# Side-chain swaps in a minibinder against an EcoEI R C-terminal domain protein

The target was the EcoEI R protein C-terminal domain-containing protein from a Saprospiraceae bacterium.

Target sequence: MLTKLKTIDPSKVRRLEGKILDADNLDGICENCLFDIEYEAGPGLIKKLELKSYSQSTINNILFSTKFKNQFKAYLANANNMNSFEYIFNSKKVNDLNFIKSKFKELFQQDNYKIYDDINNVNPGLWNSLGINDIGDFAFMVDNLDQNLYKFIDILN

Starting binder: SRELAELYDRAAEVYLEAVRAFDGSDPSPELRDKLRDAIALLEGLDPDSFDDEEFRKAVIAYVALLVVLHELRRQQ

The two are predicted to dock like this:
Amino acid sequence: MLTKLKTIDPSKVRRLEGKILDADNLDGICENCLFDIEYEAGPGLIKKLELKSYSQSTINNILFSTKFKNQFKAYLANANNMNSFEYIFNSKKVNDLNFIKSKFKELFQQDNYKIYDDINNVNPGLWNSLGINDIGDFAFMVDNLDQNLYKFIDILN
Amino acid sequence: SRELAELYDRAAEVYLEAVRAFDGSDPSPELRDKLRDAIALLEGLDPDSFDDEEFRKAVIAYVALLVVLHELRRQQ
């Protein structure tokens, strides 16, 4: 597990445990939520990394908790596009990327895709970066596991 | 776990020594070896037992030590 992290260029690591939001005080968005690692993934491309050590059984429930959802919304509210952050799961606890994506699909679908509106109110630029113009576009991409919408999910071996 | 907590404390001490060296304090001659030893101990941990907080701490500590070791190598 940790030996894969040796492929990370240490000169690309920027900050540890910083605030997710770059801007002050977005309405309805967790102000004090922290990312784990901020990393330069390419020239001018900065990513905030979120580390998760959840089993499959834990994932079935925890992704729908208020705490998880509030943090997830903070990443979405701050992102310029879906390359701006990444959720990285411990492969020793879960090694089924399709399962994890299906659970984020359920999260996106909650309350008739309400999260679309929640983010659109404070960061419509994220949806614009995906070509999403309304909740119908969002629902279509969610339901079809669009590769650009779900690219934030990864597993660390 | 107690093993990870003790290792995290050790990693934090070595990290702080490295940071003070970058702020102008003279590092011990053994700092580089201490960093490599702490890195090796973190690599030896079994991630199967990590809860979410332990996983986060282990990865963050590991990355932090890699960063400061890189900086010490660059300055030499």

Nothing here was measured in a lab; the structures and binding effects are all computed predictions.

## Helix 3 and the loop leading into it

Step 1 combined L42A, F50M and I60T. In the binder, L42 on helix 2 grazed target L2, the loop residue F50 made backbone hydrogen bonds to target S53 and K93, and I60 on helix 3 lay against target E17 and D36. The swaps were predicted to make the binder far less sticky, so the starting design remained the baseline. No reliable bound arrangement emerged, leaving no contacts to show which swap was responsible.

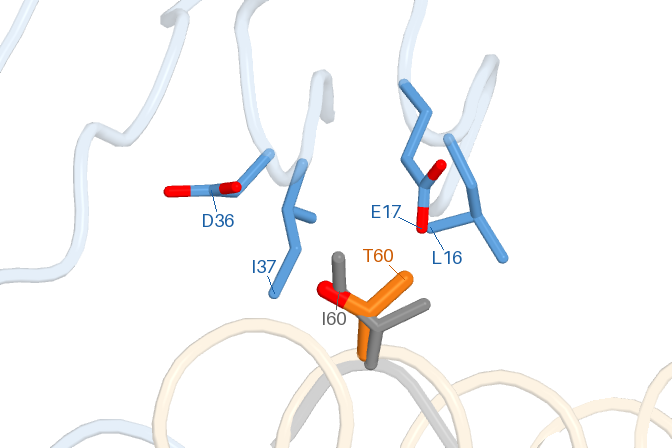
I60T near target L16, E17, D36 and I37, with the old side chain gray, the new one orange and target residues blue. Only one of the repeated predictions is pictured each time, with dashes for its possible hydrogen bonds; only those that persist from model to model count as bonds in the text.

Step 2 tried F55Q and R56Y on helix 3. F55 sat among target M1, L51, K52, S53 and N90, while R56 formed salt bridges with target D36 and E50. The model expected binding to fall sharply, and it could not place the binder with confidence. Giving up a well-packed ring and a complementary charge together was probably too costly.

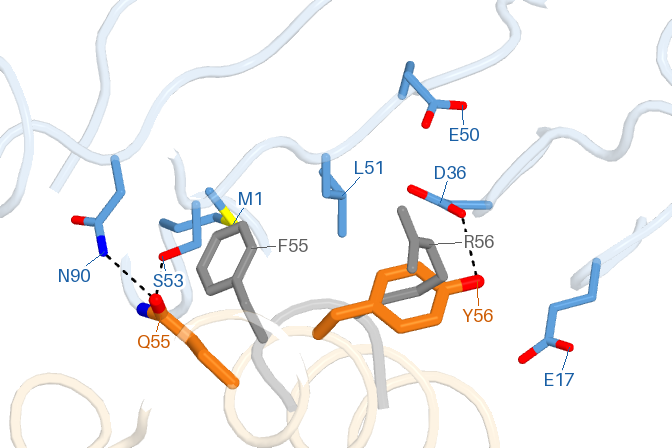
F55Q and R56Y beside target D36, E50, L51, S53 and N90.

Step 3 paired F55Y with P47N, replacing a loop proline that rested on target M1 and K92. The modelled complex seemed about as tightly bound, and the baseline stayed. Y55 kept most of the ring's contacts, and N47 made a backbone hydrogen bond to target N90. Both lost target M1, however, and binder E43 lost its salt bridge, so gains and losses may have cancelled.

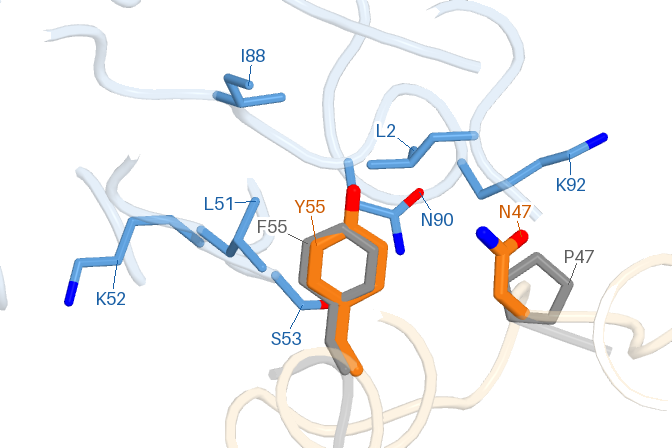
F55Y and P47N with target L51, K52, S53, N90 and K92.

Step 4 made I60H and V67I on helix 3, where I60 touched target E17 and D36 and V67 touched target P10 and V13. This left the binder far less sticky in the prediction, with no convincing docked structure. A polar ring at 60 or extra bulk at 67 could have kept the helix from seating.

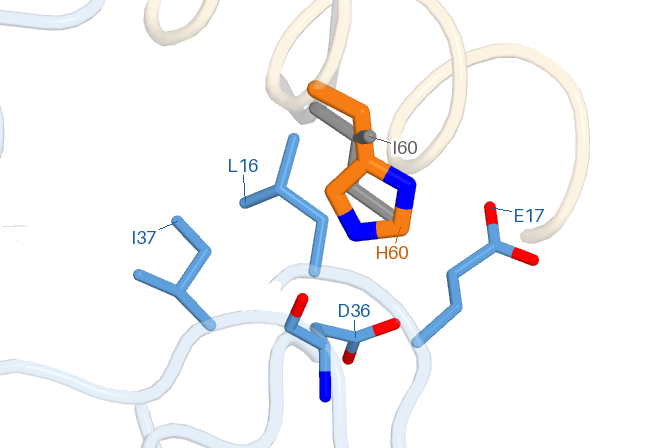
I60H near target L16, E17, D36 and I37.

Step 5 put F55Y, at the ring beside target L51 and S53, together with I60A, over target E17 and D36. The model expected binding to drop steeply and found no dependable placement. Since F55Y had been tolerated in step 3, I60A was the likelier cause. Threonine, histidine and alanine at 60 had all accompanied large losses, suggesting a need for isoleucine's nonpolar bulk.

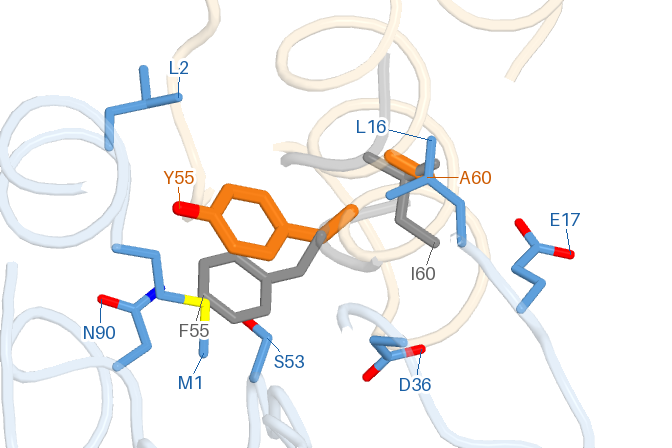
F55Y and I60A with target L16, E17, D36, S53 and N90.

## The target's N-terminal segment and exposed backbone

Step 6 introduced E43D and D48E. E43 on helix 2 formed a salt bridge with target K6, and D48 in the loop leaned on target K92. The predicted complex seemed more tightly bound, and this became the baseline. D43 kept the bridge and added packing and a backbone-to-backbone hydrogen bond with target M1, while E48 stayed on target K92. The shorter acid may have let helix 2 settle closer, though neither swap was tested alone.

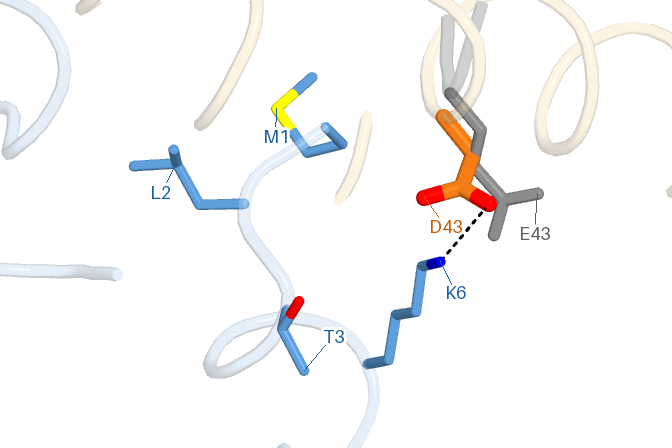
E43D beside target M1, L2, T3 and K6.

Step 7 made D52Q and L66R, toward opposite ends of helix 3. D52 hydrogen-bonded to the backbone of target S53 and touched target Y54; L66 only skimmed target L5, I8 and P10. The pair was predicted to make the binder stickier and was carried forward. Q52 bonded to the target backbone at both L51 and S53, and R66 did so at L5, K6 and I8. Both new side chains can donate hydrogen bonds, so they plausibly satisfied exposed carbonyls that the old ones could not.

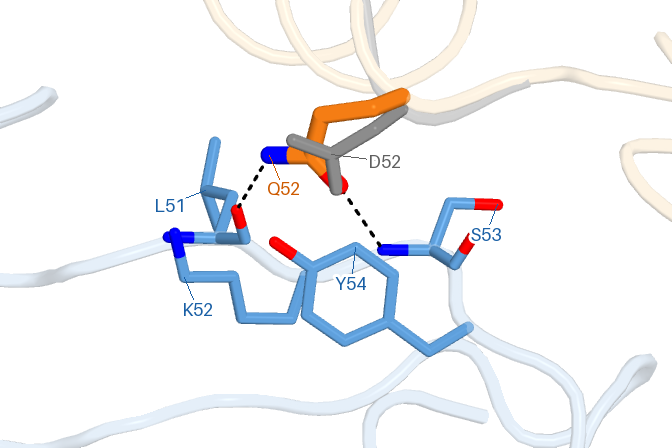
D52Q alongside target L51, K52, S53 and Y54.

Step 8 tried L42V on helix 2 and A58V on helix 3. L42 lightly brushed target M1 and L2, and A58 just reached target M1. The model expected binding to fall, so neither was kept. V42 still grazed target L2, while V58 had no lasting target contact. Such marginal contacts explain little, although valine's poor fit to helices may have mattered.

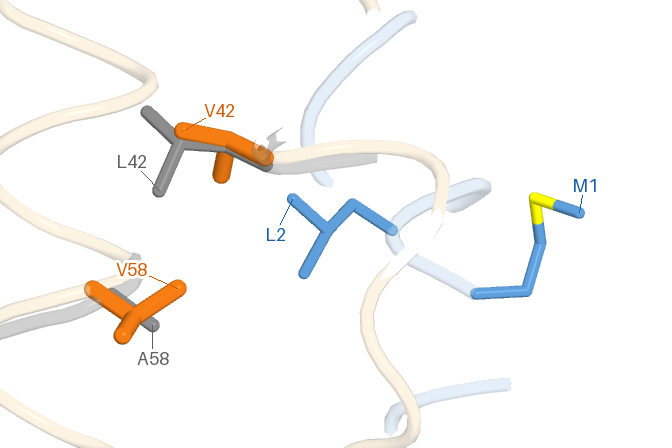
L42V and A58V near target M1 and L2.

## Around the binder's loop and supporting helices

Step 9 combined F50H and H70Q. F50 touched target M1 and made backbone hydrogen bonds to target S53 and K93, while H70, late in helix 3, lay on target P10 and S11. The computed complex seemed much more loosely bound. H50 retained only the bond to target K93, Q70 touched only target P10, and binder P47 lost its bond to target N90. A polar residue at 50 may have unsettled the loop, but H70Q could have contributed.

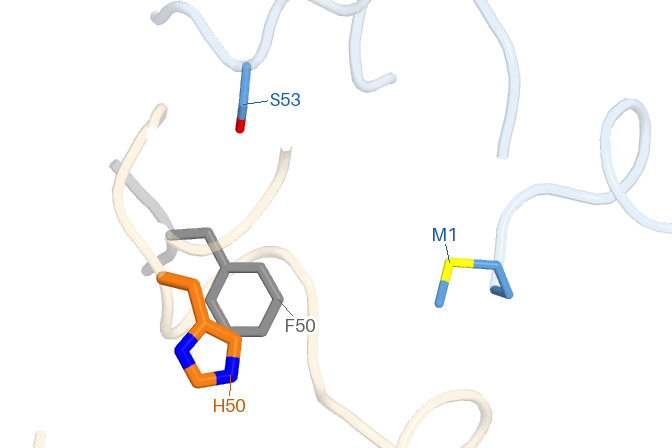
F50H with target M1 and S53.

Step 10 paired F50K, at that same loop position, with R56N. In this baseline, R56 formed salt bridges with target E17 and D36. The swaps rendered the binder far less sticky in the model. K50 lost the backbone bonds, N56 hardly reached the target, and binder P47 lost its packing. The likely cost was a displaced loop plus the missing charge opposite the target's acidic patch.

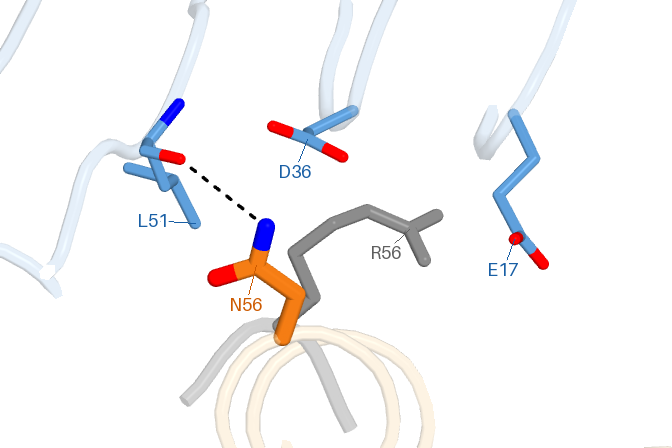
R56N near target E17, D36 and L51.

Step 11 made S49T and F55V. The loop's S49 grazed target K93, whereas F55 nestled among target L51, K52, S53, N90 and L156. The model expected binding to fall a long way. V55 reached only target S53, and T49 made no persistent contact. Valine was probably too small for the space the ring had filled.

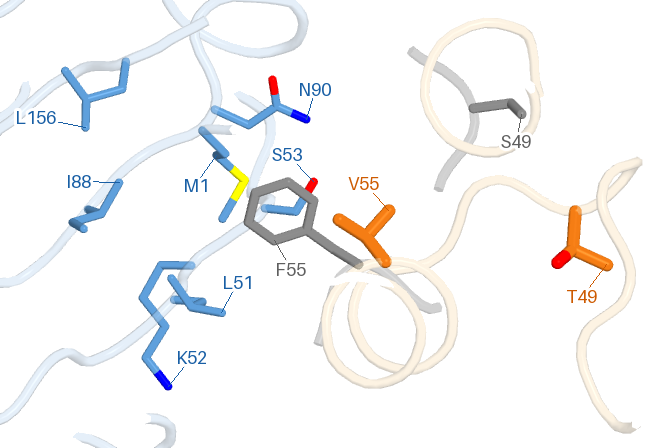
F55V and S49T with target L51, K52, S53, N90 and L156.

Step 12 tried P47Y and Y62F. P47 touched target M1, N90 and K92, and Y62 on helix 3 rested on target L2. The modelled complex seemed more tightly bound, and both swaps entered the baseline. Y47 lay against target M1 and L2 and kept the backbone bond to target N90, while F62 touched target L2 and K6. Together the rings may have covered the target's greasy N-terminus better.

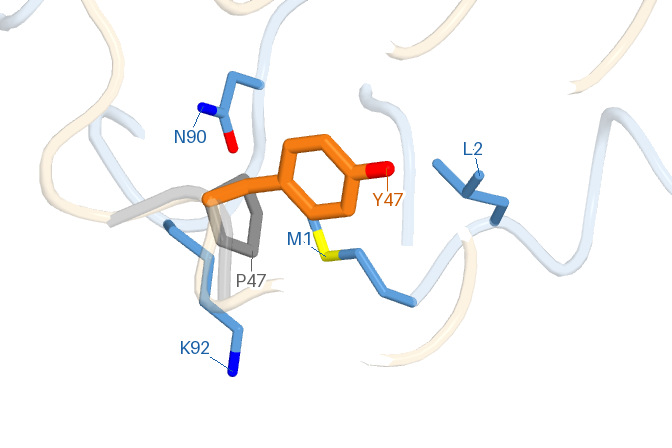
P47Y beside target M1, L2, N90 and K92.

Step 13 combined R36E, S49T and F50L. Binder R36 on helix 2 had no regular target partner, S49 brushed target K93, and F50 made backbone bonds to target S53 and K93. The trio was predicted to make the binder stickier and was kept. L50 preserved those bonds and binder I60 gained contact with target L16, while E36 and T49 stayed clear of the target. Leucine apparently supported the loop better than histidine or lysine had, but the contacts did not pinpoint the source of the gain.

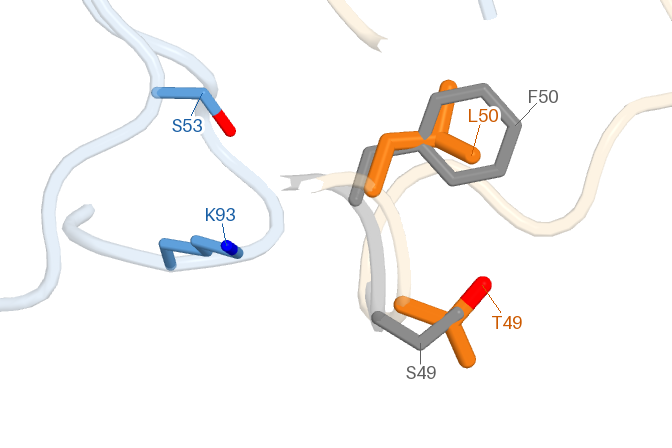
F50L and S49T near target S53 and K93.

Step 14 made L4Y on binder helix 1, with K34R and G44A on helix 2. None of the old residues consistently touched the target. The model expected binding to hold, and the baseline was unchanged. The new side chains also stayed out of the interface, which probably explains the indifference.

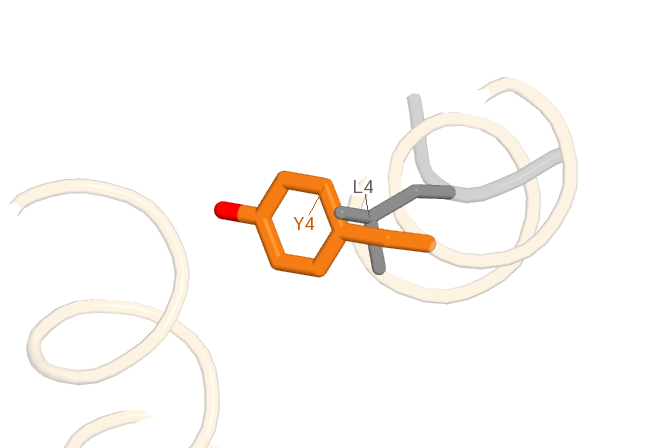
L4Y, with no target residue near enough to draw.

## The contacts from target K6 to S11

Step 15 tried D43W and E48Q. D43 formed the salt bridge to target K6, and E48 lay against target K92. The predicted complex seemed more loosely bound. W43 spread over target L2, T3 and K6, while Q48 only skimmed target K92 and K93. The added packing apparently did not repay the loss of negative charge near these lysines.

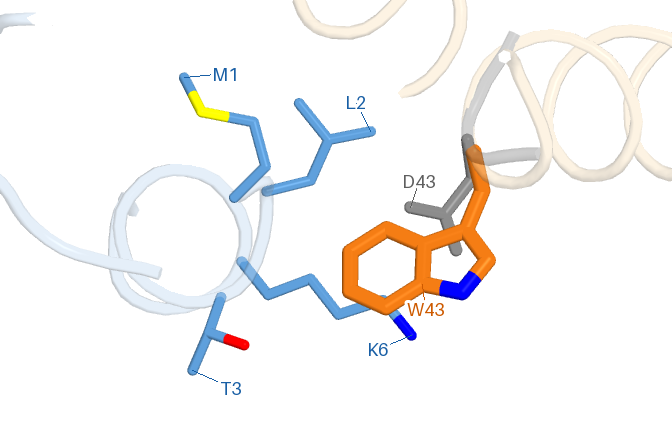
D43W beside target M1, L2, T3 and K6.

Step 16 paired S25E, in a binder loop outside the interface, with H70Y, where histidine rested on target P10 and S11. In the prediction, the binder came out no more or less sticky, so the baseline stood. Y70 kept the same partners and E25 found none. One flat ring seemed able to stand in for another against the proline.

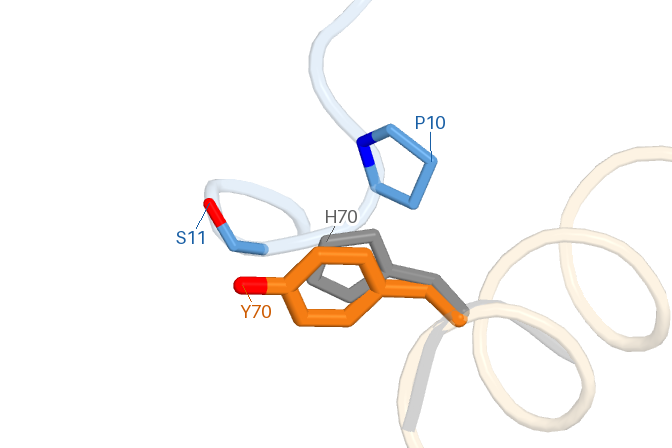
H70Y with target P10 and S11.

Step 17 combined D43V, E48Q and H70L. D43 paired with target K6, E48 touched target K92, and H70 covered target P10 and S11. The model expected binding to fall heavily. V43 and Q48 made only glancing contacts, although L70 kept the histidine's partners. As in step 15, removing the acids probably hurt. The larger drop could reflect the absence of tryptophan's packing or the loss of the ring at 70.

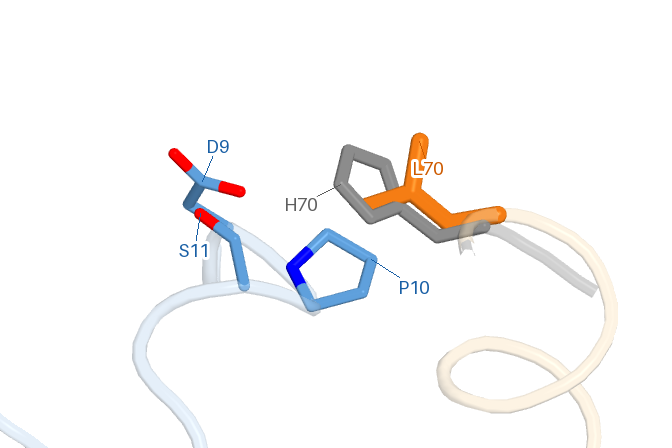
H70L near target D9, P10 and S11.

Step 18 made R66W and H70I. R66 hydrogen-bonded to the backbone of target L5, K6 and I8, and H70 sat on target P10 and S11. The computed complex seemed more loosely bound, and the swaps were dropped. W66 touched target K6 and P10 without those hydrogen bonds, and I70 lost target S11. Bulk was probably a poor substitute for arginine's donors, though the two swaps were not separated.

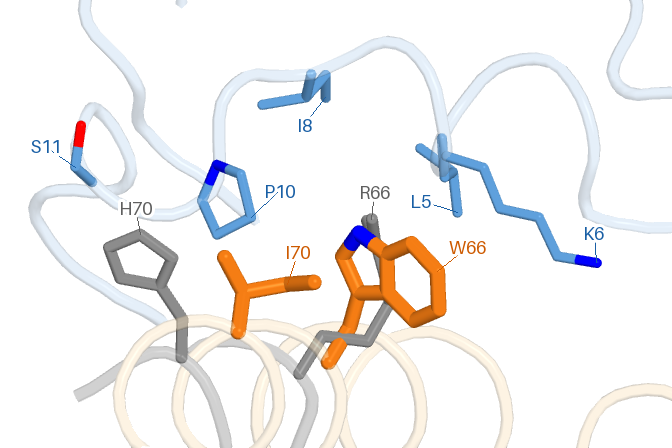
R66W and H70I with target L5, K6, I8, P10 and S11.

## The whole interface

The best design came from step 13 and was predicted to bind far better than the start. It carried R36E, E43D, P47Y, D48E, S49T, F50L, D52Q, Y62F and L66R.

Final binder: SRELAELYDRAAEVYLEAVRAFDGSDPSPELRDKLEDAIALLDGLDYETLDQEEFRKAVIAFVALRVVLHELRRQQ

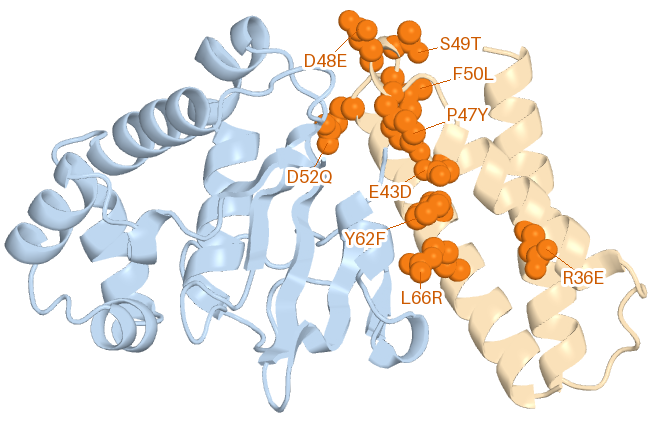
The final complex, with the target pale blue, the binder pale orange and side chains that differ from the start as orange spheres.

Because swaps always came in groups, the preferences at single positions are inferences. Along binder helix 3, the predictions favored an aromatic ring at 55, isoleucine at 60, and arginine at 56 facing target E17 and D36. Binder V59, F62, V63 and V67 completed the nonpolar face. They also favored hydrogen-bond donors that reach the target's backbone, Q52 and R66, and a ring at 70 against target P10.

Outside that helix, the predictions favored acids at binder positions 43 and 48 near target K6 and K92, tyrosine at 47 over target M1 and L2, and leucine or phenylalanine at 50 to support the loop's backbone bonds. They argued against shrinking 55 or 60, putting polar side chains at 50 or 60, removing the charges at 43, 48, 56 or 66, and placing valines at both 42 and 58.